# Mutating a nanobody against a STAS domain-containing protein

The target is a STAS domain-containing protein, and the sequence used here may cover just one domain of it. The site is a helical surface flanked by loops, with hydrophobic and charged side chains close together.

Target sequence: MGTQGEASSAAVGTAPGLTVSPLPGLDGVRAAGEIGLATRGTWQRALEQAVRVDGDVHVDMSGVSFVDVDGARVLADAAGRLPEGRRLVLHRPPATLRRVLEMFWPDQPAIEVSKS

Starting nanobody (VHH): QLQLQESGPGLVKPSETLSLTCTVSGGPVITRGVKLGWIRQPPGKGLEWIGHIDDSGSTEYEPSLENRVTISVDTSKNQFSLKLSSVTAADTAVYYCARVNKKTSTSHRGQGTLVTVSS

Predicted structure:
Amino acid sequence: MGTQGEASSAAVGTAPGLTVSPLPGLDGVRAAGEIGLATRGTWQRALEQAVRVDGDVHVDMSGVSFVDVDGARVLADAAGRLPEGRRLVLHRPPATLRRVLEMFWPDQPAIEVSKS
Amino acid sequence: QLQLQESGPGLVKPSETLSLTCTVSGGPVITRGVKLGWIRQPPGKGLEWIGHIDDSGSTEYEPSLENRVTISVDTSKNQFSLKLSSVTAADTAVYYCARVNKKTSTSHRGQGTLVTVSS
Repeated sequence: MGTQGEASSAAVGTAPGLTVSPLPGLDGVRAAGEIGLATRGTWQRALEQAVRVDGDVHVDMSGVSFVDVDGARVLADAAGRLPEGRRLVLHRPPATLRRVLEMFWPDQPAIEVSKS
Repeated sequence: QLQLQESGPGLVKPSETLSLTCTVSGGPVITRGVKLGWIRQPPGKGLEWIGHIDDSGSTEYEPSLENRVTISVDTSKNQFSLKLSSVTAADTAVYYCARVNKKTSTSHRGQGTLVTVSS
């Protein structure tokens, strides 16, 4: 599919405890809630869709209160699917997520944490 | 093949100290560029970072836990440890140890061990 409109126009996912929606004006998604066992499928599908773009992917996590190990793995896997030179940019992730990524996925250079 | 295994009591009484050991096999517990850490996941909740110790012996702990937590290394036994004092039911969790080598960009973790805090 060359020009892609279907993924960017649809609600990316909703489950009890997690909402993932398209970012306005950027390629990517905004997540709000908790990323854990009950919401893992919604989170994984949302990130698999979000990385189907031509540039950097933005993930706004300002509304996310917790991420479990599998939630961090899903981020790392999604970033690993990006072509060389593209970044998965995290905005305002939970305080512990950076530490978990450093500890469990130290060789995922495609992940960038935004200062803001 | 480097492997990590948590060990320690599965049941700890309130107000006591939770003490866990992580045994490393298949390689040295610590070399230049390695960090050794502990994380936990309370039942039905997200993952929590506890802290780590680096190859210089410098420690960093989660601020809400720092007054109760100690991470240490015993190179003679190829182990590192977690001690968390004055535990309450809120400290019930699956605890995982981890070893990250920043020079090689590799990491290993244990299978996790459940610690229940209950009278």

All the complexes here are computed models, and every outcome is a prediction drawn from them, with nothing measured. Numbering runs sequentially along each chain and follows no antibody scheme.

The starting binder leans heavily on its framework. Its I39 and R109 rest against target F104, and its W49 against target R99. Binder L47 contacts target D68, V69 and V100 and shares a backbone hydrogen bond with V67. In CDR2, E60 forms a salt bridge with target R99, while CDR3 lies over target M103, P106 and D107. Each round mutates the working design, meaning the best one so far, and is compared with it.

## CDR1 and CDR3 around target M103 and P106

Round 1 makes K35→L + V100→G, in CDR1 and CDR3, and the pair is predicted to stabilize the complex. Binder K35 has no lasting contact with the target, whereas L35 settles against target E102 and M103. Binder V100 contacts target M103 and P106, but the glycine only grazes M103.

The pose also shifts. Binder L47 gains a backbone hydrogen bond with target V69, binder W49 reaches target V100, and binder H52 meets target R99. Binder S107 and R109 lose their contacts with target P106 and F104, respectively. Leucine is a natural partner for methionine, and glycine may make room for the shift, but neither mutation can be credited alone. Both carry forward.

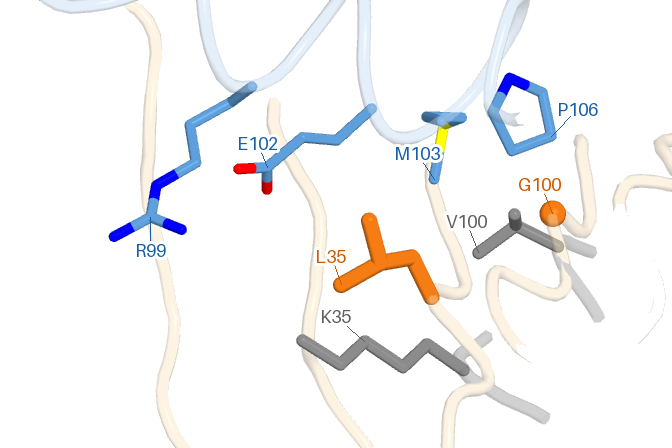
Binder K35→L + V100→G, with old side chains in gray, new ones in orange, and target R99, E102, M103 and P106 in blue. These views use one predicted model apiece and draw its polar contacts as dashes; a bond that most other predictions lack is treated as absent in the text.

Round 2 tries T106→N in CDR3, and computed binding goes up. The threonine only brushes target P106, and the asparagine has no steady partner on the target. Elsewhere, binder E48 now lies against target F66, and binder E62 hydrogen bonds to target T96, which loses its contact with binder P63. The benefit therefore looks indirect, perhaps a change in how the framework sits. N106 joins the working design.

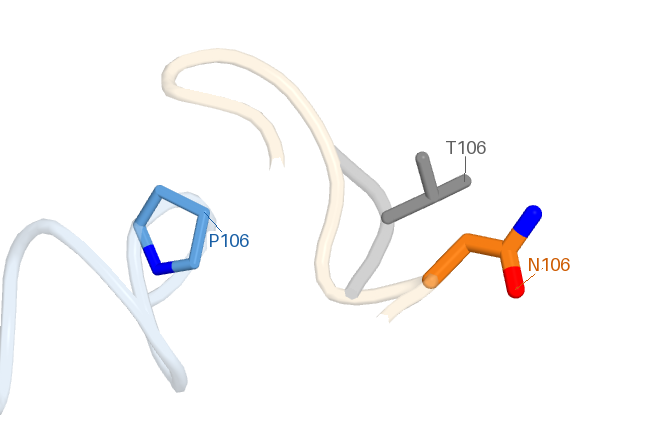
Binder T106→N, shown with target P106.

## The surface facing target R99, M103 and F104

Round 3 combines G37→A in CDR1 with A98→R in CDR3, and the variant ranks far lower. In the working design, G37 skims target M103 and A98 sits against target F104. The mutant cannot be placed reliably, so its contacts are unknown. A long, charged arginine may fit poorly beside that phenyl ring, though the added methyl at binder position 37 could also matter. Neither is kept.

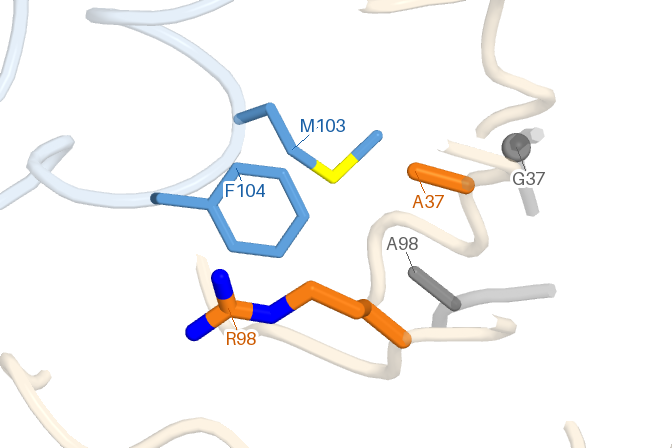
Binder G37→A + A98→R, shown with target M103 and F104.

In round 4, the CDR2 mutation H52→V is expected to hurt considerably. Histidine lies against both target R99 and M103, while valine hardly reaches either. The hydrogen bond from binder E62 to target T96 also goes, and a new backbone hydrogen bond between binder S105 and target D107 does not make up the loss. The flat ring probably spans a gap that a short, branched side chain cannot. H52 stays.

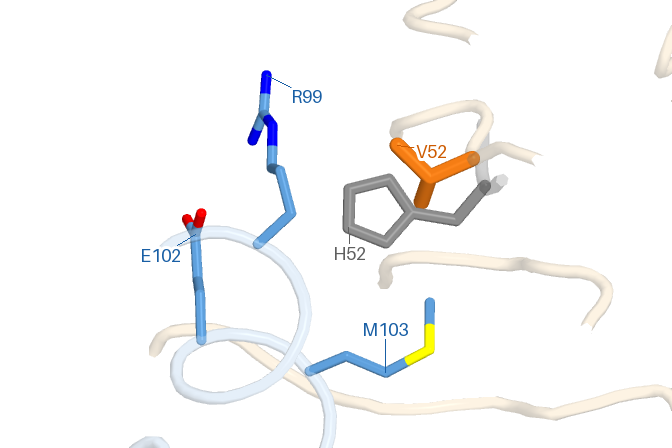
Binder H52→V, shown with target R99, E102 and M103.

Round 5 puts A98→M + T104→F into CDR3, and computed binding drops sharply. Beforehand, A98 contacts target F104 and binder T104 lightly touches target P106. Afterward, there is no dependable pose. Both variants that enlarge position 98 fare badly, one charged and one hydrophobic, which suggests limited space. Each carries a second mutation, however, so the cause remains open. The pair is dropped.

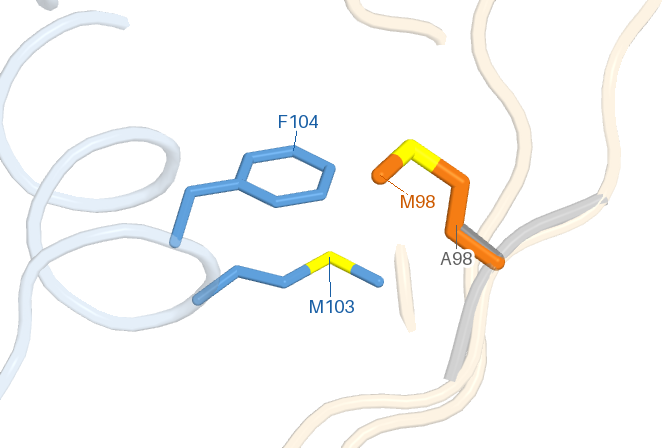
Binder A98→M, with the variant laid onto the earlier design's pose beside target M103 and F104.

## The loops along target E102 to D107

Round 6 tests K102→Y in CDR3, which is predicted to destabilize the complex severely. The lysine makes glancing contact with target E102 and P106, and the tyrosine variant has no clear placement. Losing a positive charge near the glutamate may be costly, or the rigid ring may not fit. The working design keeps K102.

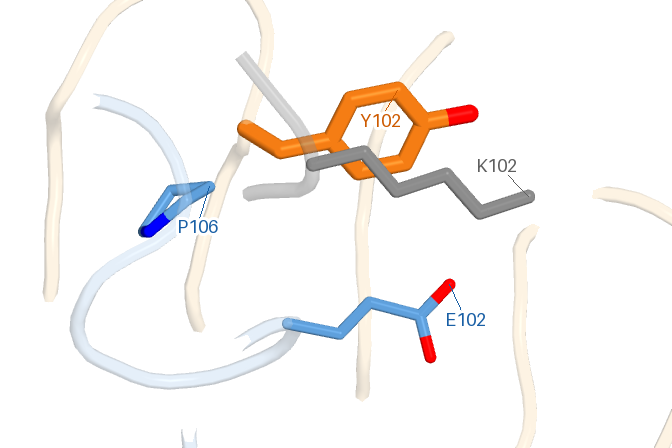
Binder K102→Y, overlaid on the earlier design's pose with target E102 and P106.

Round 7 makes L35→S in CDR1 and ranks much lower. Leucine nestles against target E102 and M103, whereas serine leaves the binder's position uncertain. A small, polar side chain presumably cannot cover the methionine and the carbon stem of the glutamate as leucine does. The serine is discarded.

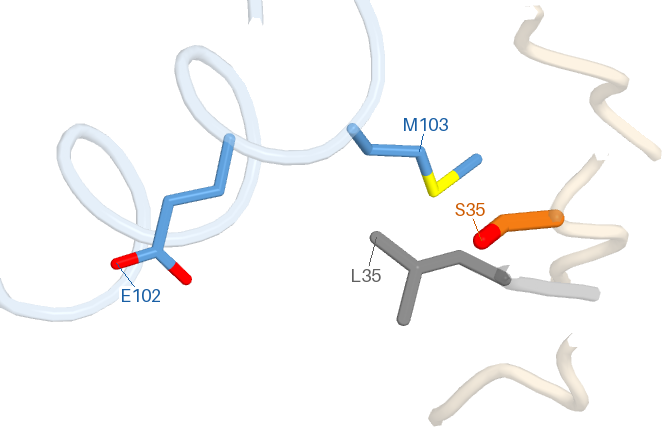
Binder L35→S, shown with target E102 and M103.

With L35→F in round 8, computed binding falls steeply. No trustworthy pose shows what becomes of the contacts with target E102 and M103. Since phenylalanine is also hydrophobic, size and shape seem to matter too. Taken with the lysine and serine variants, this points to a medium aliphatic side chain, and L35 remains.

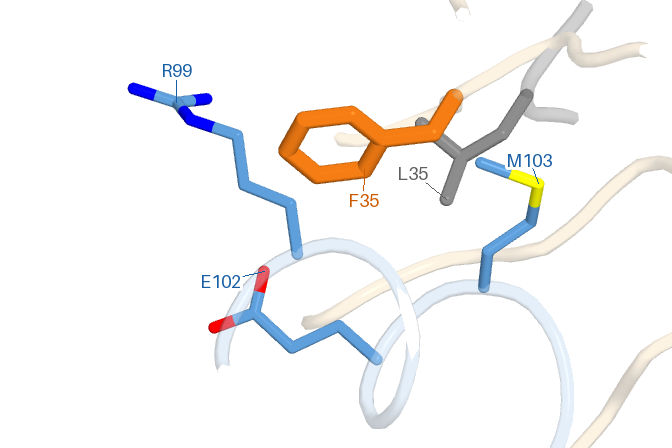
Binder L35→F, shown with target R99, E102 and M103.

Round 9 introduces S105→M in CDR3, which is predicted to diminish binding greatly. The serine sits at the edge of contact with target F104, W105, P106 and D107, and the methionine variant finds no convincing placement. A small residue close to this stretch may have little room to grow. The working design is unchanged.

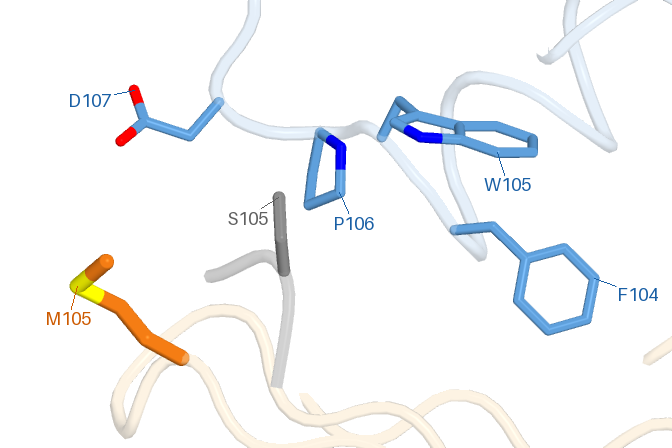
Binder S105→M, overlaid on the earlier design's pose with target F104, W105, P106 and D107.

Round 10 tries S105→K, and it is expected to hurt badly. Lysine could in principle pair with target D107, but serine's light contacts give way to an unresolved pose. Long side chains fare poorly here whether neutral or charged, which fits crowding or a role for serine in shaping the loop. S105 stays.

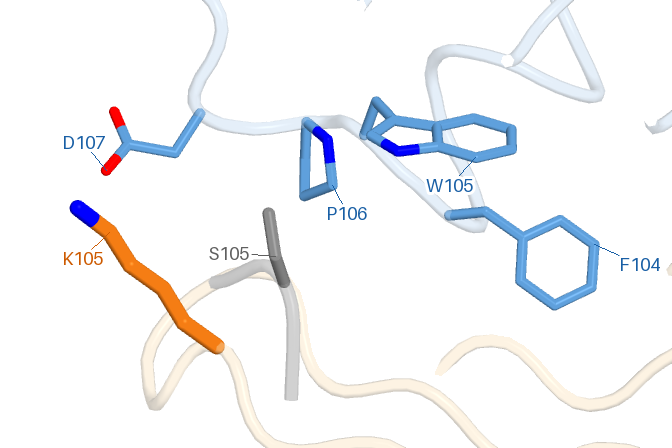
Binder S105→K, overlaid on the earlier design's pose with target F104, W105, P106 and D107.

In round 11, N101→Q in CDR3 ranks far below the working design. Asparagine only grazes target E102, M103 and P106, yet one extra methylene leaves the model without a reliable arrangement. Such faint contacts do not explain so large a loss. The mutation is not kept.

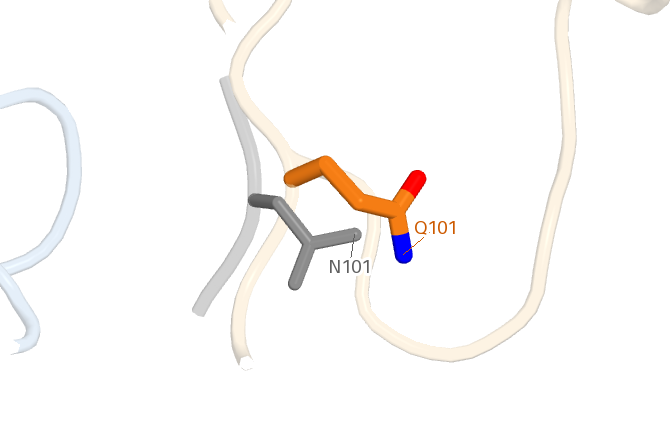
Binder N101→Q, overlaid on the earlier design's pose, with no target residue near enough to draw.

Round 12 makes N101→R, which is predicted to destabilize the complex strongly. Asparagine's slight contacts include acidic target E102, but the arginine variant yields no credible pose in which to look for a salt bridge. Asparagine often supports turns by hydrogen bonding to nearby backbone, and losing that geometry could account for both replacements. N101 is retained.

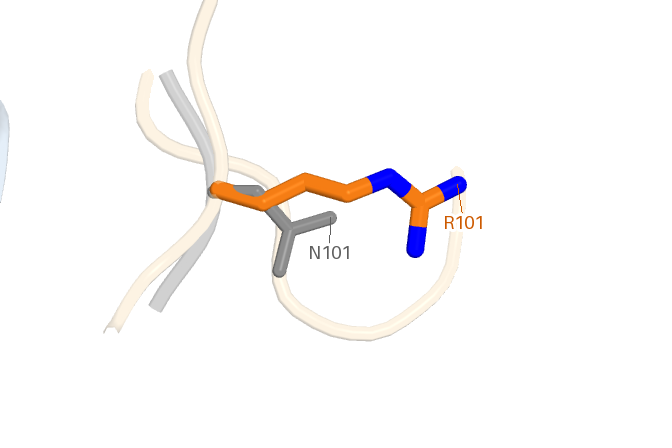
Binder N101→R, overlaid on the earlier design's pose, with no target residue in drawing range.

## CDR2 beside target R99

Round 13 brings E60→D, and the mutation is predicted to boost binding. Both acids lie against target R99 and form a salt bridge with it, so the contacts alone do not explain the gain. The shorter aspartate may give up less freedom of movement in making the same pairing. D60 carries forward.

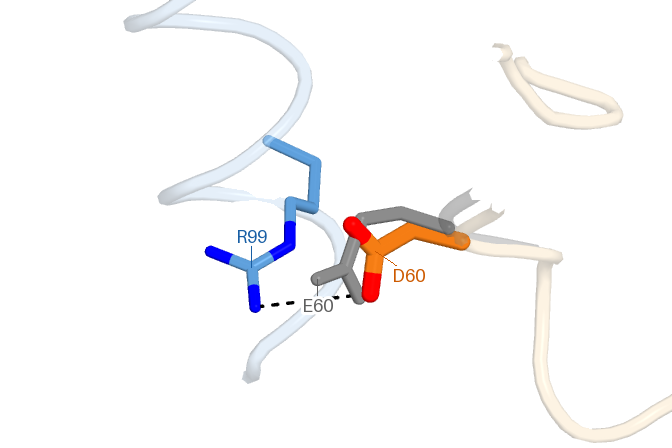
Binder E60→D, shown with target R99.

## CDR1 and CDR3 near target E102

Round 14 makes L36→P in CDR1 and ranks higher. Either residue only brushes target M103, but with proline in place, binder K102 comes to rest against target E102. Proline restricts the backbone and may help position the neighboring loops, which would be another indirect effect. P36 enters the working design.

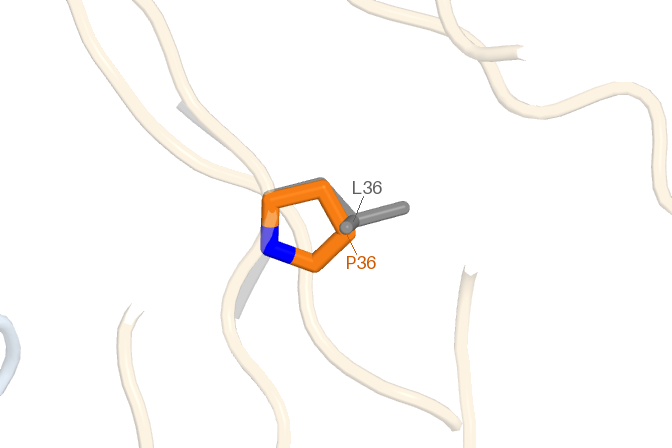
Binder L36→P, with no target residue close enough to be drawn.

Round 15 tests V34→T in CDR1, and computed binding is essentially unchanged. Neither residue holds a contact with the target, and the two have similar shapes, which probably explains the tolerance. The contact between binder K102 and target E102 is lost at little apparent cost. The working design keeps V34.

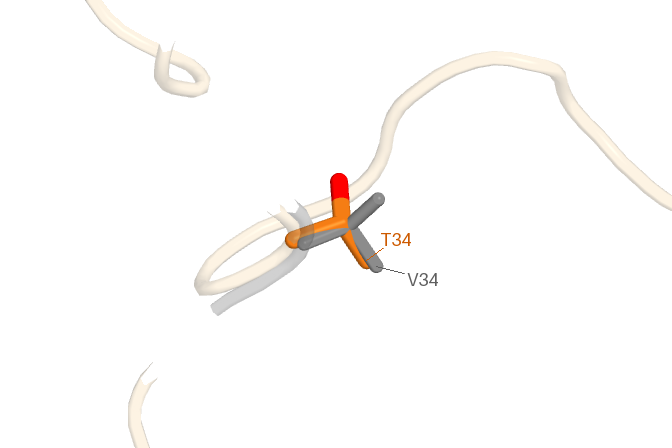
Binder V34→T, with no target residue near enough to show.

Round 16 applies G100→V + K102→V in CDR3, and the combination is expected to hurt substantially. In the working design, G100 just reaches target M103 and K102 leans on target E102. The double mutant cannot be positioned with any certainty. Two branched residues may distort the loop, and a positive charge is lost as well, but their effects cannot be separated. Both are rejected.

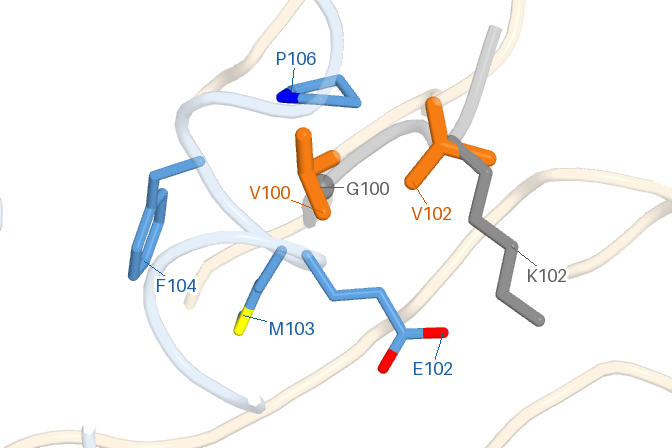
Binder G100→V + K102→V, overlaid on the earlier design's pose with target E102, M103, F104 and P106.

## The whole interface

The best design is the one from round 14, carrying K35→L + L36→P + E60→D + V100→G + T106→N. It ranks far higher than the start, and its interface is predicted with confidence.

Final sequence: QLQLQESGPGLVKPSETLSLTCTVSGGPVITRGVLPGWIRQPPGKGLEWIGHIDDSGSTDYEPSLENRVTISVDTSKNQFSLKLSSVTAADTAVYYCARGNKKTSNSHRGQGTLVTVSS

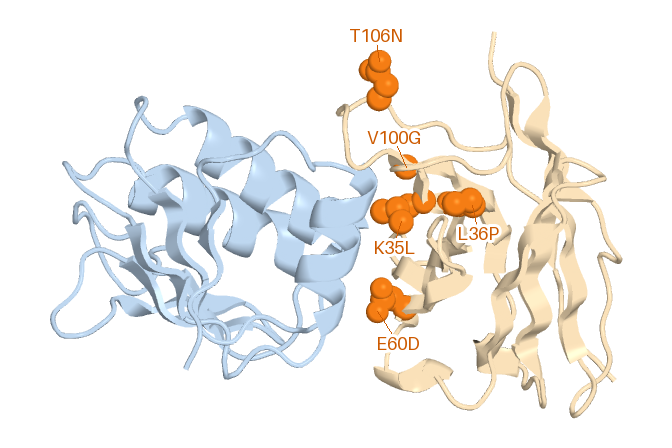
The final complex, with the target in pale blue, the binder in pale orange, and side chains that differ from the start as orange spheres.

The predictions favor a binder that covers target M103 and F104 closely while pairing with target R99. That means a medium aliphatic residue at binder position 35, histidine over valine at 52, and a short acid at 60. Binder I39, A98 and S107 surround target F104, and lysine at binder position 102 suits target E102.

The framework supplies the rest. Binder L47 holds target V69 through packing and a backbone hydrogen bond, and aromatic W49 covers target T96, R99 and V100. Binder E48 meets target F66, and binder E62 hydrogen bonds to target T96. These positions are never mutated, so the case for their side chains rests on modeled contacts alone.

In the binder's loops, the predictions favor P36, N101, S105 and N106, along with G100 in the company of L35, although these touch the target lightly at most. They argue against serine or phenylalanine at 35, tyrosine at 102, longer side chains at 101 and 105 and, less certainly, bulk at 98. Against this target, a lightly contacting position should not be taken for free space.